# Side-chain changes in a minibinder against a Streptosporangiales SRPBCC family protein

Target, an SRPBCC family protein from Streptosporangiales: MSGAAREVRVTVAHACAAPADRLWETLVDWDLHEQWMVLTRAHGGRGEGATVEAFTGVGRLGFPDTMEITNWRPATRESAGVCEVVHRGSVVRGRGRFDVVPLLGGRSRITWTEWVEPPLGALGRLGWPVAKAPLALLLRRSLRNLGELAQRR

Starting minibinder, 90 residues: DEEEEDEKELERAEEEMMEALEEYAENNEGADPEDLAILFMVAQMHFIYVASKKSSPKVKRRALEIAYKFYEKFLEALKSNGSVLFDLLR

Folding the sequences together gives this model.
Amino acid sequence: MSGAAREVRVTVAHACAAPADRLWETLVDWDLHEQWMVLTRAHGGRGEGATVEAFTGVGRLGFPDTMEITNWRPATRESAGVCEVVHRGSVVRGRGRFDVVPLLGGRSRITWTEWVEPPLGALGRLGWPVAKAPLALLLRRSLRNLGELAQRR
Amino acid sequence: DEEEEDEKELERAEEEMMEALEEYAENNEGADPEDLAILFMVAQMHFIYVASKKSSPKVKRRALEIAYKFYEKFLEALKSNGSVLFDLLR
């Protein structure tokens, strides 16, 4: 109950009409990131220890997000998958986690959780609680787009 | 000097970002308040990122002042989208 924790937790989820292995492969093909992640492009590797580098912005104005994969278990049609990362950049710091689980009828669900530290400086004191909402919106729209892409639409 | 050039660069980036956001809003028929909130957050984060890269306290302070301006615009976008966005902060 202490207020000592500085991380802010954001969780979003989306169910789609694609099997879990397909949703997983769409998620972790980082070159497809531009097609579903709002204002973001990425590249990187797969598996524990790999690096993923992303940039979110308008044109050249934006911010980088450098990640290391710390837990990697691919989803199959019948079993859940997990991808965990650590954000190691100067402004995006914390941890991220994707859970991809199969649902009945050849469907699946992805849950995206972010535990992010407020950025250094004045905004950590004044604006961080309010920034949670637009982050949640960005992630939620991105998961909807991901689901549609995985459904081959 | 280096500080003055950095400050001028910050002013140019602020103007460029505002122009990009206005163009986006015009091309999307006034942009959904949720879209605006996301765009202002991205703008805010850009200037936080610039501040994180500079060593001069004066330049950092100026970058953070600009980031705060975009934070204020985000707050106005929240008001436009009503209490639904505000509840997400809880």
């Amino acid at each position: 109950m202490s207020g000592a924790a500085r991380e802010v937790r954001v969780t979003v989820a989306h169910a789609c009409a694609a099997p879990a292995d397909r949703l997983w492969e769409t998620l972790v093909d980082w070159d497809l990131h531009e097609q579903w992640m709002v204002l973001t492009r990425a590249h990187g590797g797969r598996g524990e220890g790999a690096t993923v580098e992303a940039f979110t912005g308008v044109g050249r104005l934006g911010f980088p997000d450098t990640m290391e994969i710390t837990n990697w278990r691919p989803a199959t049609r019948e079993s859940a998958g997990v991808c965990e990362v650590v954000h190691r950049g100067s402004v995006v710091r914390g941890r991220g986690r994707f859970d991809v689980v199969p649902l009945l009828g050849g469907r699946s669900r992805i849950t995206w959780t972010e535990w992010v530290e407020p950025p250094l400086g004045a905004l950590g004191r004044l604006g961080w609680p309010v920034a949670k909402a637009p982050l949640a919106l960005l992630l939620r729209r991105s998961l909807r787009n991901l689901g549609e892409l995985a459904q081959r639409r | 000097d280096e500080e003055e050039e950095d400050e001028k660069e910050l002013e140019r980036a602020e103007e460029e970002m505002m122009e990009a956001l206005e163009e986006y809003a015009e091309n999307n028929e006034g942009a959904d308040p949720e879209d605006l909130a996301i765009l202002f957050m991205v703008a805010q984060m850009h200037f936080i990122y610039v501040a994180s890269k500079k060593s001069s306290p004066k330049v950092k302070r100026r970058a953070l002042e600009i980031a705060y301006k975009f934070y204020e615009k985000f707050l106005e976008a929240l008001k436009s989208n009503g209490s639904v966005l505000f509840d997400l902060l809880r």

The target site was largely hydrophobic. Strands and loops presented V58, L61, F63, V91 and P119, while a helical stretch presented V130, P134, L137 and L138. Target R60 and R141 supplied positive charges. The binder's first helix lay against R60 and L61, its second ran from R141 past F63 to S90, and its third followed the target helix around V130.

All structures and binding outcomes described here were computed, not measured. Each design was made from the best design so far and compared with it, and changes were carried forward only where stated.

## E16→L + E34→Y + Y68→D

Predicted binding was weaker than for the starting design. Binder E16 and E34 lost their salt bridges to target R60 and R141, although Y34 still rested against target L137. Binder D68 met target R125, where the tyrosine had met L126. The missing charge pairs were a plausible cause.

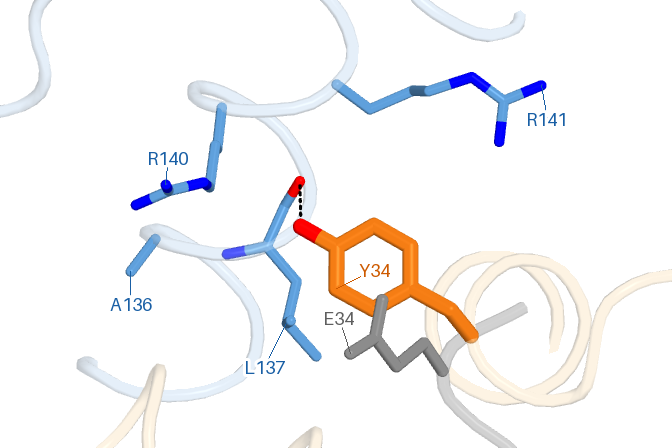
E34→Y beside target L137, R140 and R141, with the old side chain in gray, the new one in orange and target residues in blue. These views use one predicted model apiece and draw its polar contacts as dashes; some don't hold up in repeat predictions, and the text doesn't count them.

## E34→I + I38→M + Y49→W

The calculation disfavored this design. Binder W49 kept the tyrosine's partners and added target F55 and G62. However, binder I34 could not pair with target R141, and M38 held target L138 but not L137. The wider aromatic contact apparently did not offset the losses elsewhere.

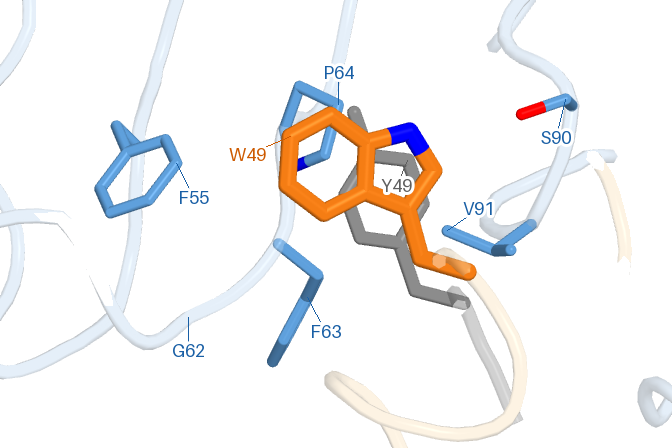
Y49→W among target F55, G62, F63, P64 and V91.

## A13→W + M45→Y + L89→D

Predicted affinity fell sharply. Binder W13 gained contact with target R60 and L61, while Y45 exchanged target V91 and P119 for A131, hydrogen bonding to its backbone. Binder D89 gave up the leucine's contacts with target V130 and A133. A rigid ring at 45 may have fitted poorly, or a charge at 89 may have been a poor substitute for a nonpolar group.

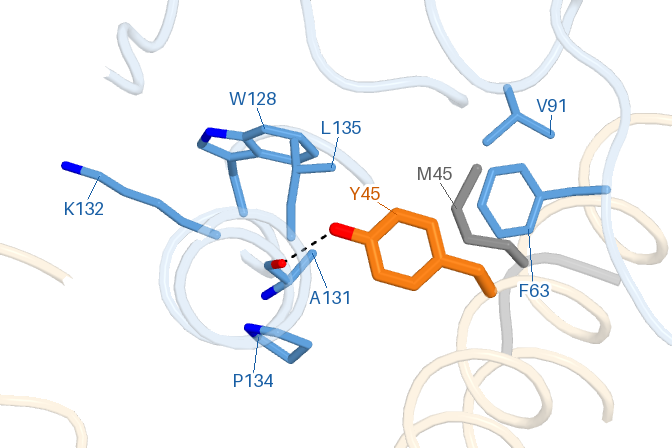
M45→Y with target F63, V91, A131 and L135.

## V42→Y + I48→W + F74→Y

This design was expected to be a much weaker binder. Binder V42 had touched target G57, whereas Y42 reached V38, L39, T56, F63 and L138 and hydrogen bonded to the V38 backbone. Binder W48 extended beyond target P119 to G124, W128 and P129. Meanwhile, binder Y74 lost target V130 and M45 lost target V91, suggesting that the added bulk disturbed the surrounding fit.

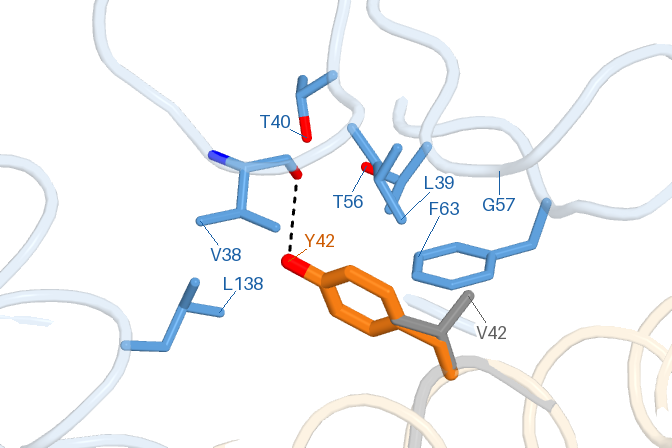
V42→Y among target V38, L39, T56, F63 and L138.

## M41→E + I48→T + L64→I

Predicted affinity was essentially unchanged. Binder E41 kept target P134 and added L135 and L138, T48 added target V91, and I64 met target L123. Other nonpolar contacts disappeared, including that of binder M17 with target L61, so gains and losses may have cancelled.

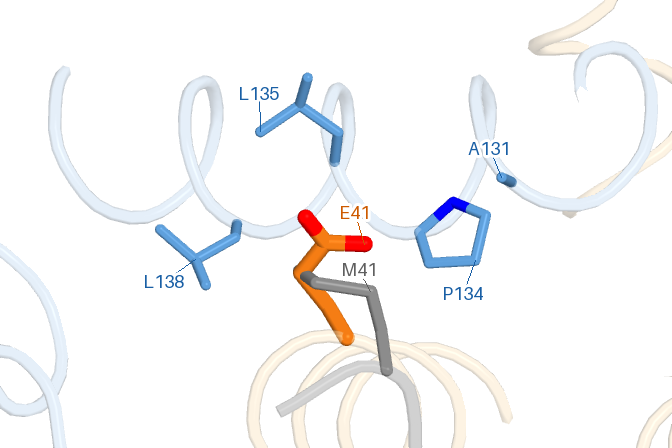
M41→E next to target P134, L135 and L138.

## A37→L + Y71→F + F74→M

Predicted binding was stronger, and all three changes were carried forward. Binder F71 retained target G127 and V130 without the hydroxyl, which may have suited that nonpolar surface. Binder L37 and M74 only brushed the target, although F74 had lain against target V130 and P134. New contacts came from unchanged binder residues: I38, L64 and L78 reached target R141, L120 and V130, respectively. The benefit may therefore have come from a shift in how the helices sat.

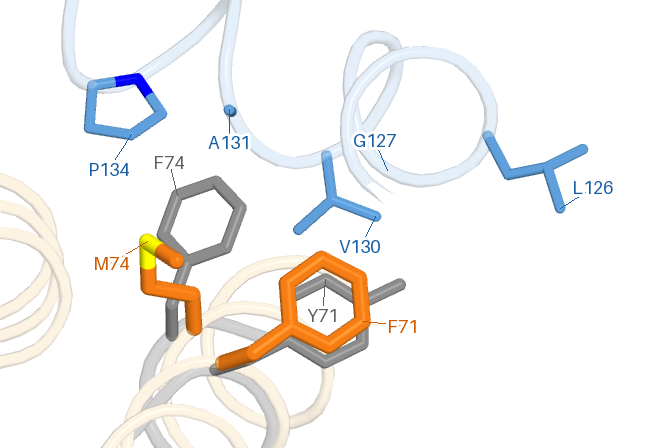
Y71→F and F74→M along target G127, V130 and P134.

## M17→I + V42→T + L78→I

The calculation placed this design about level with the best design so far. Binder I17 and I78 preserved contacts with target L61 and V130. Binder T42, close to valine in size and shape, remained loosely beside target L39, T56, G57 and F63.

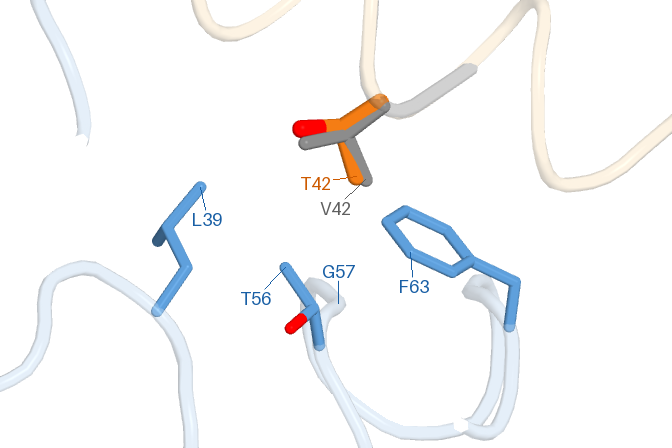
V42→T near target L39, T56, G57 and F63.

## M41→Q + L64→S + F71→N

Predicted affinity was lower. Binder Q41 kept target P134 and L135 but lost L138, and S64 still met target L120. Binder N71 only grazed target G127 and V130, which the phenyl ring had covered. These polar side chains probably buried the hydrophobic surface less well.

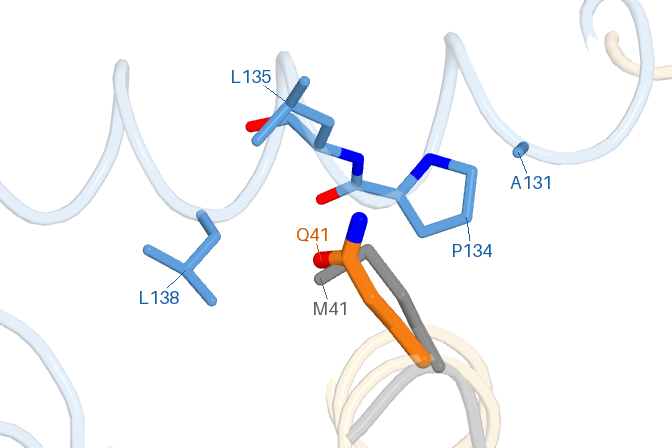
M41→Q facing target P134, L135 and L138.

## E16→M + V42→F + M45→W

The calculation strongly disfavored this combination. Binder F42 pressed against target T56 and F63, and W45 added target V92 and P119. Salt bridges were lost between binder E16 and target R60, and between binder D32 and target R141. Large rings on adjacent helical turns may have crowded the center of the interface at the expense of its edges.

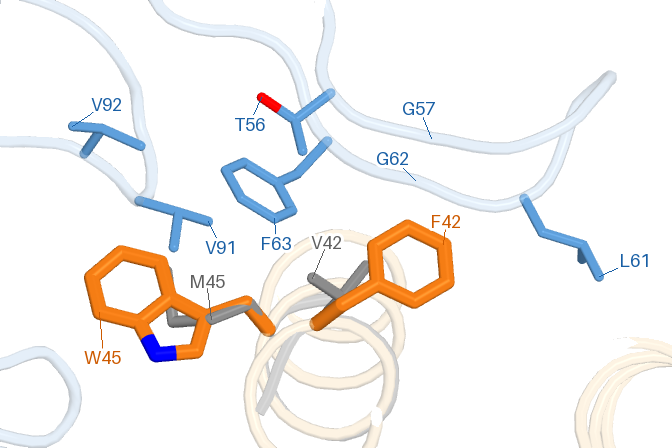
V42→F and M45→W around target T56, F63, V91 and V92.

## M41→F + H46→K + L75→V

Predicted binding stayed about the same. Binder F41 traded target L138 for A131, and V75 kept target V130. Binder K46 stayed against target G62 but lacked the histidine's hydrogen bond to that backbone and its contact with target L61. The bond thus appeared dispensable in this setting.

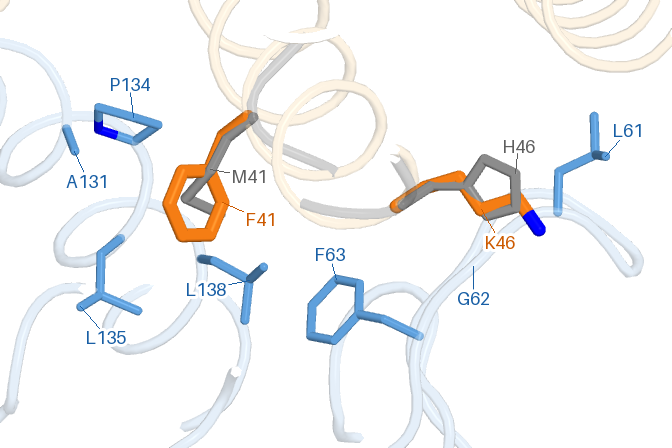
M41→F and H46→K with target L61, G62, A131, P134 and L135.

## E34→D + H46→L + S52→Y

Predicted affinity was far lower, and the binder could not be placed reliably, so its new contacts were unknown. Previously, binder E34 had paired with target R141, while H46 and S52 had hydrogen bonded to target G62 and S90. Disturbing these polar anchors together may have left the second helix without a defined position.

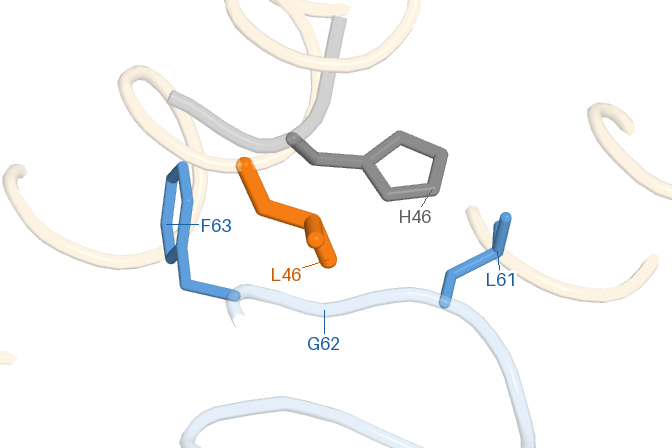
H46→L with target L61, G62 and F63.

## L37→V + H46→Q + Y49→F

A weaker binder was expected from these changes. Binder V37 settled against target P134, and F49 kept the tyrosine's contacts with target F63, P64 and V91. Binder Q46 lost the hydrogen bond to target G62, and F71 lost target G127. Because the K46 design had tolerated losing the same bond, the contacts gave no clear explanation.

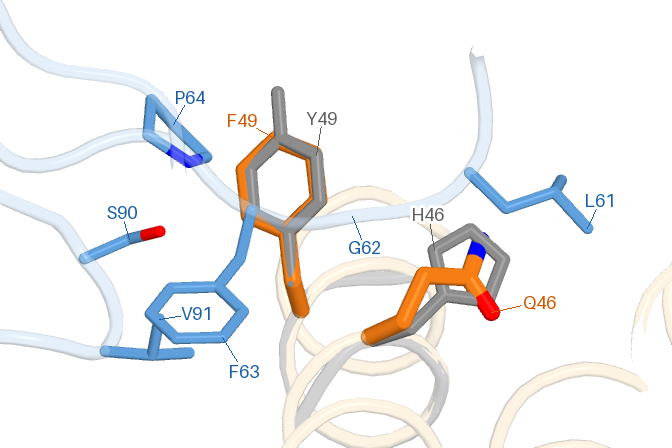
Y49→F and H46→Q beside target L61, G62, F63, P64 and V91.

## F40→L + M41→F + V42→I

Predicted affinity held roughly steady. Binder position 40 had no lasting target contact before or after, and F41 exchanged target L138 for F63. Binder I42 made firmer contact with target L39 and T56, suggesting room for a modestly larger aliphatic group.

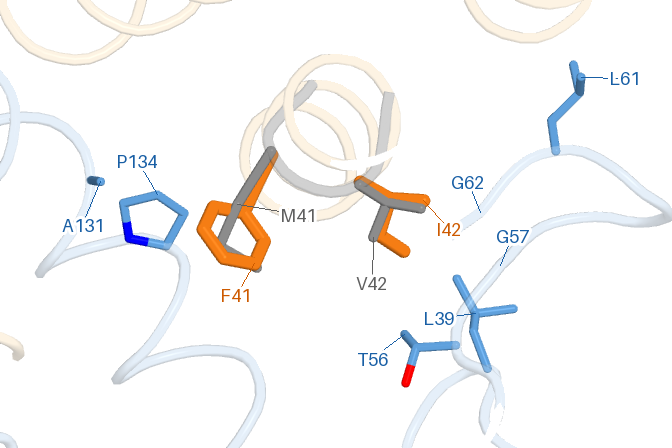
V42→I and M41→F near target L39, T56, G57 and P134.

## D32→Q + L39→V + F71→S

Predicted binding weakened. Binder Q32 lost the salt bridge to target R141, and V39, like the leucine before it, made only marginal contact. Binder S71 reached target V130 but no longer G127. As with asparagine, a small polar residue at 71 may have left the target helix poorly covered.

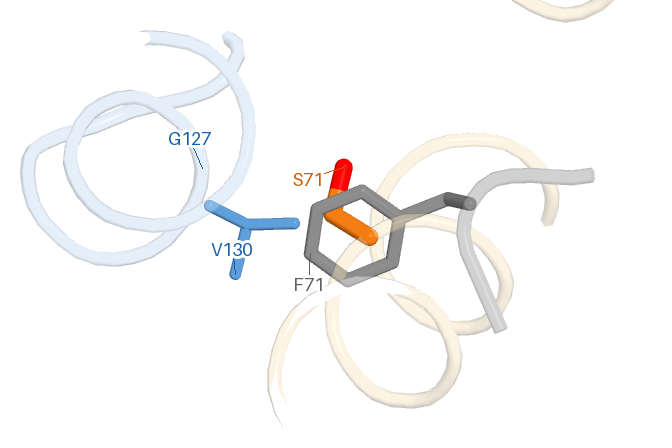
F71→S opposite target G127 and V130.

## A13→Q + A20→N + D32→N

The calculation favored this design, which became the best design so far. Both alanines had scarcely reached the target. Binder Q13 now lay against target L61, and N20 met target V58 and hydrogen bonded to its backbone. Binder L21 and L39 also closed around V58. This tighter fit probably outweighed the loss of the salt bridge from binder D32 to target R141.

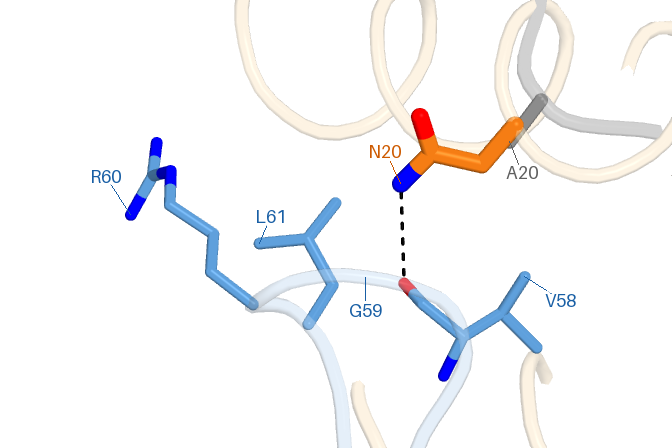
A20→N alongside target V58, G59, R60 and L61.

## E16→S + M45→Q + F71→N

Predicted affinity fell. Binder S16 lost the salt bridge to target R60, Q45 kept target F63 but lost V91, and N71 kept target V130 but lost G127. Each helix gave up contact, so any of the changes could have contributed.

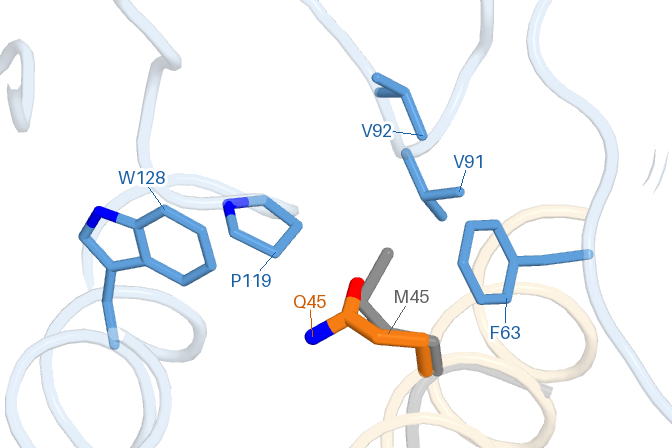
M45→Q among target F63, V91, V92 and P119.

## Y68→G + L75→V + L88→V

These changes made little difference to predicted binding. Binder position 68 had no persistent target contact with either residue, V75 preserved the contact with target V130, and V88 gained one with target L137. The main interactions appeared undisturbed.

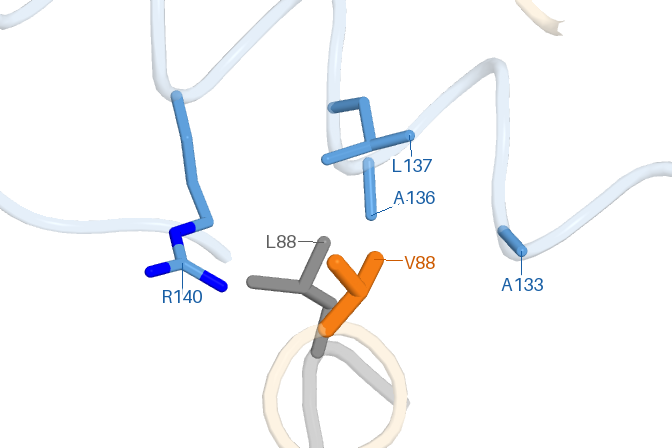
L88→V near target A133, A136, L137 and R140.

## E9→M + A25→L + G82→P

Predicted affinity was comparable to that of the best design so far. Binder M9 lost a salt bridge to target R60, perhaps at little cost because binder E16 also paired with that arginine. Binder positions 25 and 82 still lacked stable target contacts.

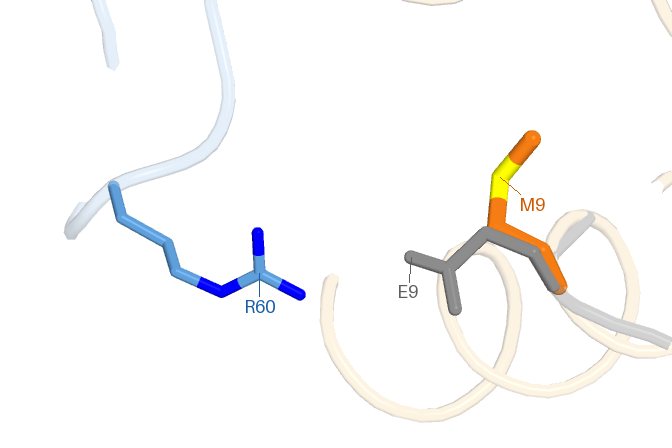
E9→M beside target R60.

## The final design and what the target wanted

The best design overall carried A37→L + Y71→F + F74→M and A13→Q + A20→N + D32→N. Its predicted binding was far stronger than that of the starting design, and its interface was modelled with confidence.

Final sequence: DEEEEDEKELERQEEEMMENLEEYAENNEGANPEDLLILFMVAQMHFIYVASKKSSPKVKRRALEIAYKFFEKMLEALKSNGSVLFDLLR

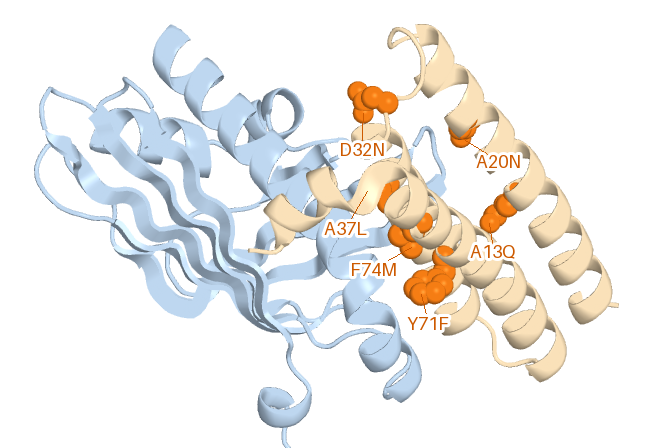
The final complex, with the target in pale blue, the binder in pale orange and side chains that differ from the start as orange spheres.

Because changes always came in groups, preferences at single positions remained inferences. On the binder's first helix, the predictions favored Q13 and N20, amides long enough to reach target L61 and the V58 backbone. They also favored keeping binder E16 and E34 opposite target R60 and R141: every design replacing either had lower predicted affinity, whereas the charges at binder 9 and 32 could be spared.

On the second helix, the predictions favored a compact branched residue at 42 (valine, threonine or isoleucine) and methionine at 45 against target F63 and V91. No design improved on binder I38, H46, I48, Y49 or S52, which combined nonpolar contact with hydrogen bonds to target G62 and S90. Binder position 41 was more permissive. On the third helix, they favored phenylalanine at 71, with aliphatic residues at 75 and 78 around target V130.

The calculation disfavored designs with aromatic rings at binder 42 or 45, small polar residues at 71, or several polar anchors altered at once. Extra contacts from a larger side chain did not in themselves mean higher predicted affinity.